The target is a TFIIB-type zinc ribbon-containing protein from Candidatus Lokiarchaeota archaeon.

Target sequence: MSSEKYKKELLCPECGSIGAIYVLKVIKDKTILKQRCPDHGSRKYKLPLNVLKDLYPEIIDAIYRCYYCGDKINPNHIKQSDPWTLVKGDCEIHGKKLPYQKIWASVYSDLKDIEIHPKDEEENHKESLEMVNCPNCGTEFKKKPDQDYCEFCLKKVK

Starting minibinder: MVKLLKKIQRKIMKKVKMFFFEIRAFLFEKIEKKYGSFEIQFELREKVDNFLDKILFPLRKKIVKFFSKLIKYVKKNQ

The two are predicted to dock like this:
Amino acid sequence: MSSEKYKKELLCPECGSIGAIYVLKVIKDKTILKQRCPDHGSRKYKLPLNVLKDLYPEIIDAIYRCYYCGDKINPNHIKQSDPWTLVKGDCEIHGKKLPYQKIWASVYSDLKDIEIHPKDEEENHKESLEMVNCPNCGTEFKKKPDQDYCEFCLKKVK
Amino acid sequence: MVKLLKKIQRKIMKKVKMFFFEIRAFLFEKIEKKYGSFEIQFELREKVDNFLDKILFPLRKKIVKFFSKLIKYVKKNQ
Repeated sequence: MSSEKYKKELLCPECGSIGAIYVLKVIKDKTILKQRCPDHGSRKYKLPLNVLKDLYPEIIDAIYRCYYCGDKINPNHIKQSDPWTLVKGDCEIHGKKLPYQKIWASVYSDLKDIEIHPKDEEENHKESLEMVNCPNCGTEFKKKPDQDYCEFCLKKVK
Repeated sequence: MVKLLKKIQRKIMKKVKMFFFEIRAFLFEKIEKKYGSFEIQFELREKVDNFLDKILFPLRKKIVKFFSKLIKYVKKNQ
């Protein structure tokens, strides 16, 4: 069973950015996810439960993001409220004001076994970011690796 | 100059995003303190987001359109 077609569900349909997953709920054979694009709003989608494990690296990458801006975070406040694990971290820009994210406790337990490499170090090395030209408006800007939109015209660049 | 206009647009967009963040964070904190029910907290957070998004996103589009028109005018008169 191919999980490749479901990887696109984690991307904002308007800009392709990866935003914070703030709800992950399991109902029978389905997973319901709510995810926030900082520029285009919240959306809800479903994944079959049998492909969820194949997407765990992508899912935990999206859980460990700032609700307000999508920047990477590390969780530092974890609280159990059955059937949920409530997760919260700090954002370099937005500080300690992030809301809790609620993740189905059994799924979060599985996700914790997956070590996440510190992307903050890679993103710090990438602060000299590639300069690209927007094909729509021609504006040159510094593009983040996971940013597929122009910050000036708000349109997708790919 | 076009580069100056783009810098101003970027600064305005950052200020708008930060202003809405401050409002959103304040309301989320009040909800968290006032309601013990986790389910009620998440429901109210979504209502706050829906309301603020309905104001923020059109405002950003207007700013983008305004600067797009201004930049086109400046380029035409150079």

All structures and outcomes here were computed rather than measured, with each effect judged by comparing predicted interfaces.

## Design 1: K6R/E39D

The takeaway for K6R/E39D was that predicted binding improved. Binder Arg6 kept the lysine's hydrogen bond to target Thr139 and its packing against Thr139 and Phe152. Binder Asp39 formed a salt bridge with target Lys102, whereas the longer glutamate had no steady partner. Either substitution could have helped, and both entered the parent sequence, the base for further changes.

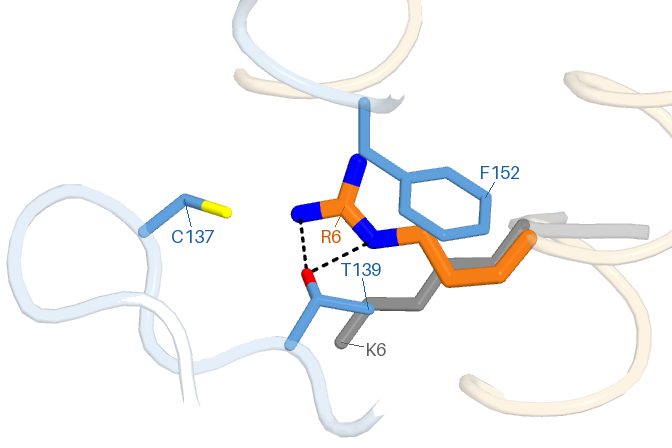
K6R, with the old side chain in gray, the new one in orange, and target Cys137, Thr139 and Phe152 in blue. Here and below, any dashes link polar atoms that lie close in one sampled model; the description keeps to bonds found in a majority of the models.

## Design 2: F28L/D53S

Relative to the parent sequence, F28L/D53S made the predicted interaction far weaker. Binder Phe28 had rested against target Tyr67, Tyr68 and Pro99, while binder Asp53 paired with target Arg36. The variant could not be placed on the target with confidence, so its contacts are unknown, but losing the ring, the charge or both plausibly explains the drop.

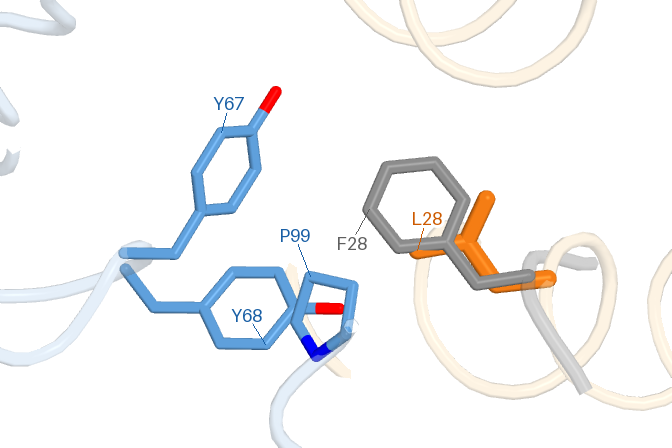
F28L beside target Tyr67, Tyr68 and Pro99.

## Design 3: S68I

The S68I change was about neutral for predicted binding and was not kept. Binder Ser68 had no stable contact, and isoleucine only grazed target Cys153, probably burying too little surface to matter here.

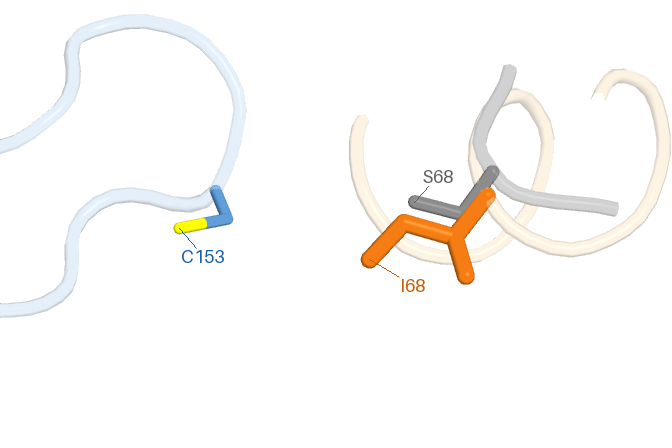
S68I near target Cys153.

## Design 4: E32Y/F42W

Once E32Y/F42W was in the sequence, expected affinity was lower. Binder Tyr32 gave up the glutamate's salt bridge to target Lys88. Binder Trp42 reached target Tyr67 and Pro99 but left Val23 and Gln101, which phenylalanine had covered. Binder Phe28 also lost target Tyr67 and Tyr68, suggesting that the larger ring disturbed nearby packing.

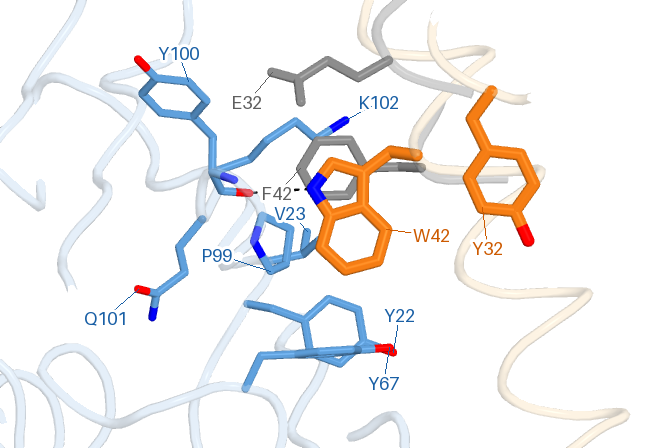
E32Y/F42W with target residues including Tyr22, Val23, Tyr67 and Pro99.

## Design 5: R24W/D49G

In the R24W/D49G variant, the modelled interaction was weakened. Replacing binder Arg24 removed a positive charge close to target Arg36, and the tryptophan settled against target Tyr67 and Pro99. However, binder Gly49 lacked the aspartate's hydrogen bond to Tyr67, and binder Phe28 again lost both target tyrosines. Those losses may have outweighed any relief from repulsion.

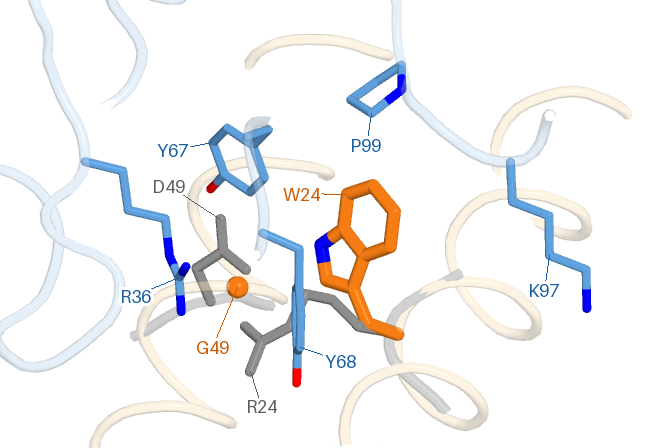
R24W/D49G with target Arg36, Tyr67, Tyr68 and Pro99.

## Design 6: F38V

For F38V, the prediction was improved binding. Binder Phe38 had touched target Leu86, while the smaller valine nestled against both Leu86 and Trp84. A compact, branched side chain seems to fit this hydrophobic patch better. F38V joined the parent sequence.

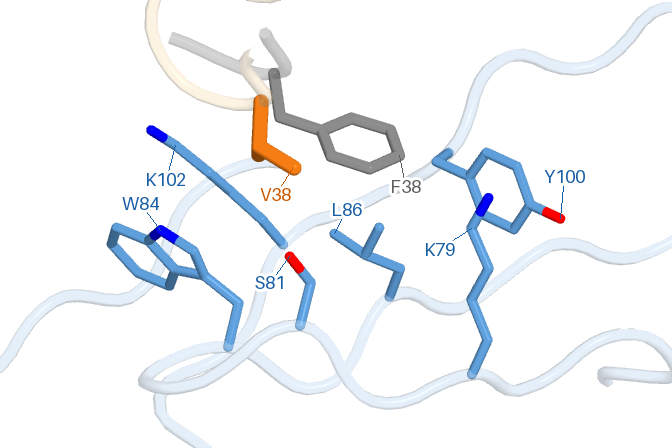
F38V with target residues including Trp84 and Leu86.

## Design 7: K17I/F42H

Compared with the parent sequence, K17I/F42H made the computed interaction much weaker. Binder Ile17 could not keep the lysine's salt bridge to target Asp39. Binder His42 hydrogen-bonded to the backbone of target Tyr100 but lost the packing against Tyr22 and Gln101. With both a larger and a smaller, more polar ring faring worse, phenylalanine may fit best, though neither replacement was tested alone.

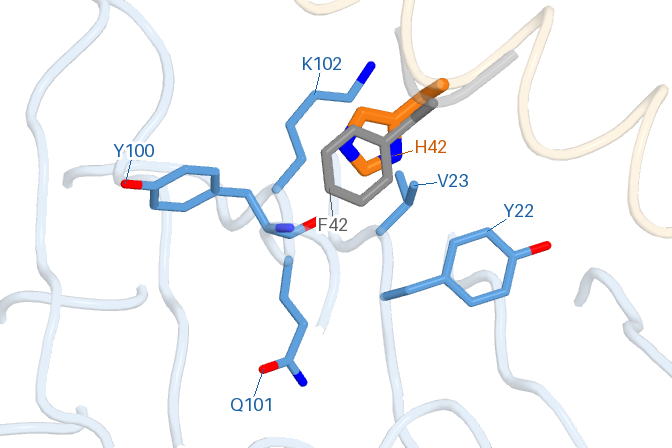
F42H near target Tyr22, Val23 and Tyr100, with the old binder overlaid on the new pose.

## Design 8: F28V/E46W

The F28V/E46W change hurt predicted binding badly. Binder Val28 still met target Pro99 but no longer reached Tyr67 or Tyr68. Binder Trp46 lay against target Tyr22, Lys34 and Ser42, without the glutamate's hydrogen bond to Tyr22 or salt bridge to Lys34. Added bulk apparently could not make up for the lost aromatic and polar contacts.

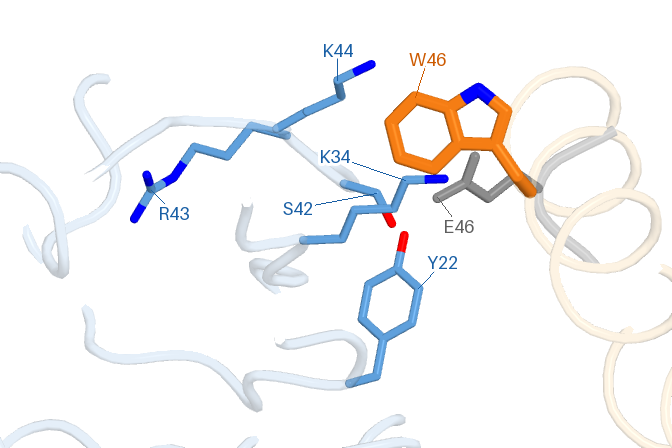
E46W near target Tyr22, Lys34 and Ser42, with the old binder overlaid on the new pose.

## Design 9: V38F/E46Q

With V38F/E46Q in place, predicted affinity fell. Restoring binder Phe38 lost the contact with target Trp84, undoing an earlier gain. Binder Gln46 kept the hydrogen bond to target Tyr22 but, being uncharged, lost the salt bridge to Lys34. The reversion alone might account for the decline.

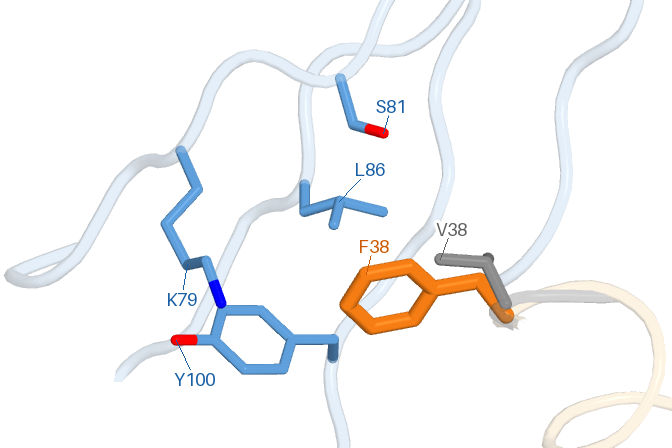
V38F near target Ser81, Leu86 and Tyr100, with the old binder overlaid on the new pose.

## Design 10: L56Q/S68I

In the L56Q/S68I variant, the predicted interaction was strengthened. Neither position held a steady target contact before or after, so direct contacts don't explain the gain. Elsewhere, binder Phe57 and Arg60 picked up target Pro38, while binder Lys17 and Glu46 let go of target Asp39 and Tyr22, respectively. S68I had been neutral in an earlier parent, which points tentatively to L56Q or the combination. Both were carried forward.

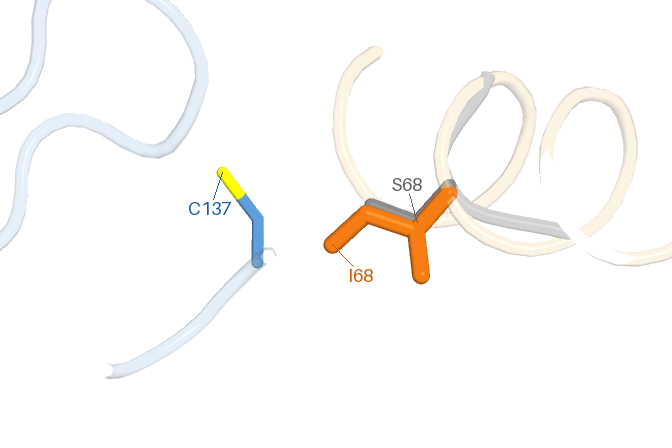
S68I and target Cys137, with the old binder overlaid on the new pose.

## Design 11: F28I/D49S

Against the updated parent sequence, F28I/D49S made the modelled interaction weaker. Like valine before it, binder Ile28 touched target Pro99 but missed Tyr67 and Tyr68, which a flat aromatic ring probably reaches more easily. Binder Ser49 preserved the hydrogen bond to target Tyr67 but lacked the charge to pair with Arg36.

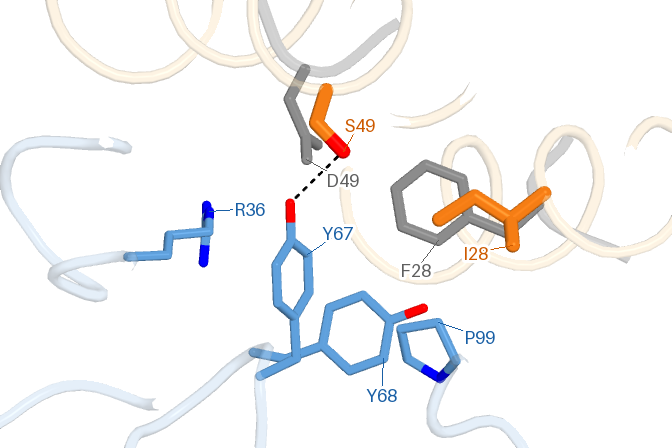
F28I/D49S with target Arg36, Tyr67, Tyr68 and Pro99.

## Design 12: F21W/A25E

The F21W/A25E change hurt predicted binding. Binder Trp21 retained the phenylalanine's contacts with target Tyr68 and His94 but lost Lys97. Binder Glu25 leaned on that lysine as alanine had, forming no salt bridge. This patch may have little room for larger side chains.

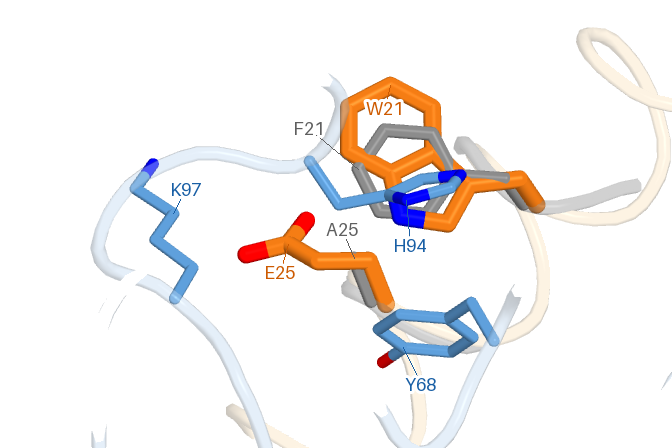
F21W/A25E with target Tyr68, His94 and Lys97.

## Design 13: R10K/E46D

Once R10K/E46D was introduced, expected affinity was essentially unchanged, and the parent sequence stayed. Binder position 10 only brushed the target with either residue. Binder Asp46 maintained the salt bridge to target Lys34, suggesting that charge matters more than length there.

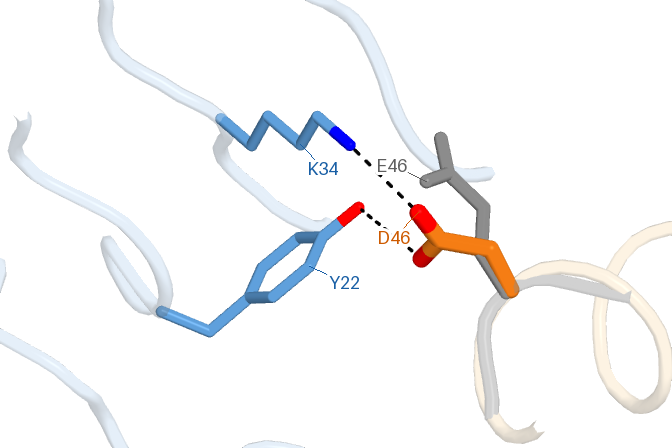
E46D beside target Tyr22 and Lys34.

## Design 14: R6K

In the R6K variant, the predicted interaction was preserved. Binder Lys6 still touched target Thr139 but lost the hydrogen bond to it and the packing against Phe152. Those contacts seem to have added little in this background, though Arg6 stayed in the parent sequence.

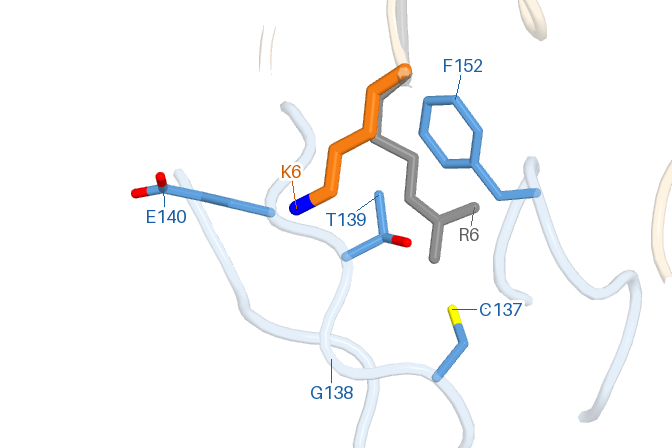
R6K with target residues including Thr139 and Phe152.

## Design 15: R6W/D49Y

The takeaway for R6W/D49Y was that predicted binding deteriorated sharply. Binder Trp6 lay along target Cys137, Gly138 and Thr139 without the arginine's hydrogen bond. Binder Tyr49 hydrogen-bonded to target Tyr68 instead of Tyr67 and lost the salt bridge to Arg36, while binder Glu32 parted from target Lys88. Every design that replaced Asp49 fared worse, consistent with a need for a small acid, although each carried a second substitution.

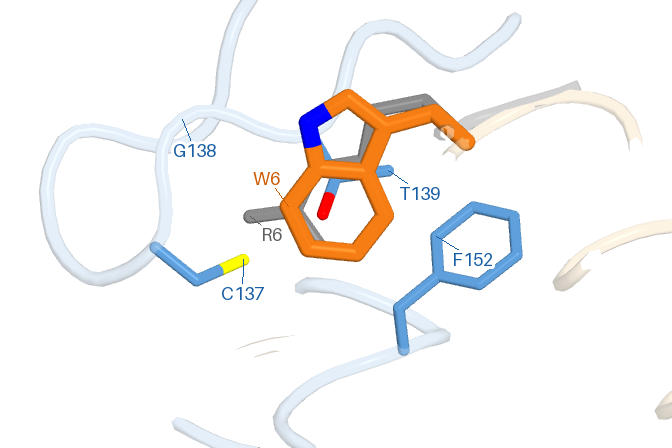
R6W beside target Cys137, Gly138, Thr139 and Phe152.

## Design 16: R60A

Relative to the parent sequence, R60A made the computed interaction weaker. Binder Arg60 had formed a salt bridge with target Asp39 and a hydrogen bond to the backbone of Pro38. Alanine could do neither, and binder Phe57 also lost Pro38. Binder Lys17 regained its pairing with target Asp39, which apparently did not compensate for the arginine's hold on this loop.

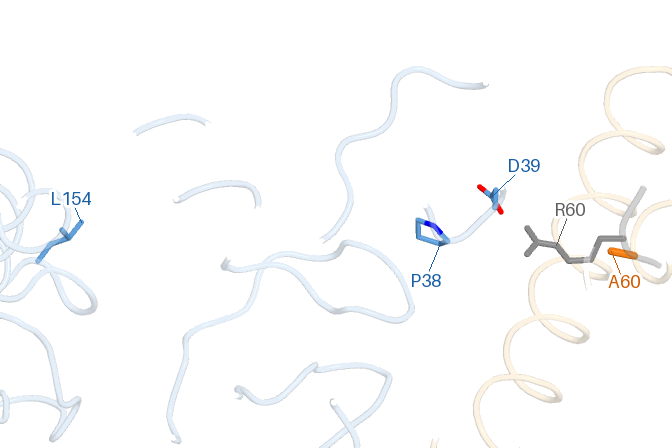
R60A with target Pro38, Asp39 and Leu154.

## Design 17: M18I/D39A

The M18I/D39A change was roughly neutral for predicted binding and was not adopted. Binder Ile18 lost the methionine's faint contact with target His94, and binder Ala39 lost the salt bridge to target Lys102. That bridge therefore looks dispensable, unless M18I masked its loss.

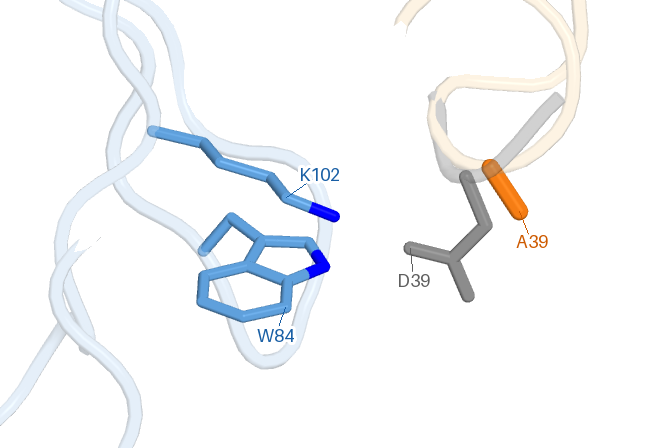
Binder substitution D39A near target Trp84 and Lys102.

## The resulting binder

Design 10 was the best overall. It carried K6R/F38V/E39D/L56Q/S68I and was predicted to bind far better than the starting minibinder, with a confidently modelled interface.

Final sequence: MVKLLRKIQRKIMKKVKMFFFEIRAFLFEKIEKKYGSVDIQFELREKVDNFLDKIQFPLRKKIVKFFIKLIKYVKKNQ

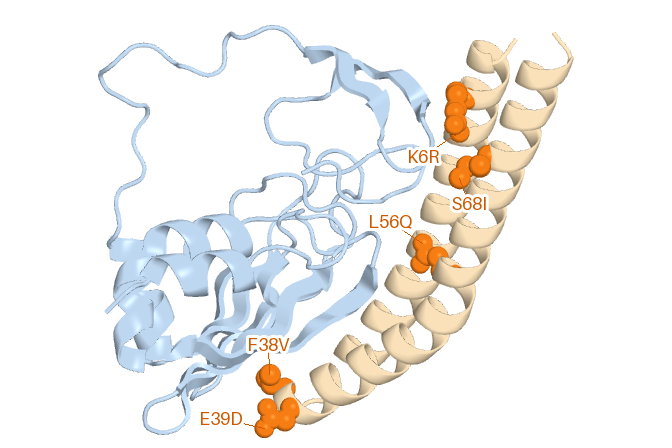
The final complex, with the target in pale blue, the binder in pale orange and side chains changed from the start as orange spheres.

## What this target wants

The predictions favor phenylalanines at binder positions 21, 28 and 42, covering the target surface around Tyr22, Tyr67, Tyr68 and Pro99. Beside them, compact Val38 suits target Trp84 and Leu86, while binder Phe57 and Arg60 hold the target loop around Pro38 and Asp39. Val38 and Arg60 have the clearest support, since each was tested alone.

They also favor acids facing the target's positive charges: binder position 32 opposite Lys88, position 46 (glutamate or aspartate) opposite Lys34, and positions 49 and 53 opposite Arg36. Binder positions 6 and 10 tolerated either lysine or arginine.

The changes to avoid, by these predictions, are trimming Arg60, restoring phenylalanine at 38, making Phe28 aliphatic, enlarging Phe21, swapping the ring at 42 and removing those acids. The evidence for positions 21, 28 and 42 and for the acids came from paired substitutions, so their individual contributions remain uncertain.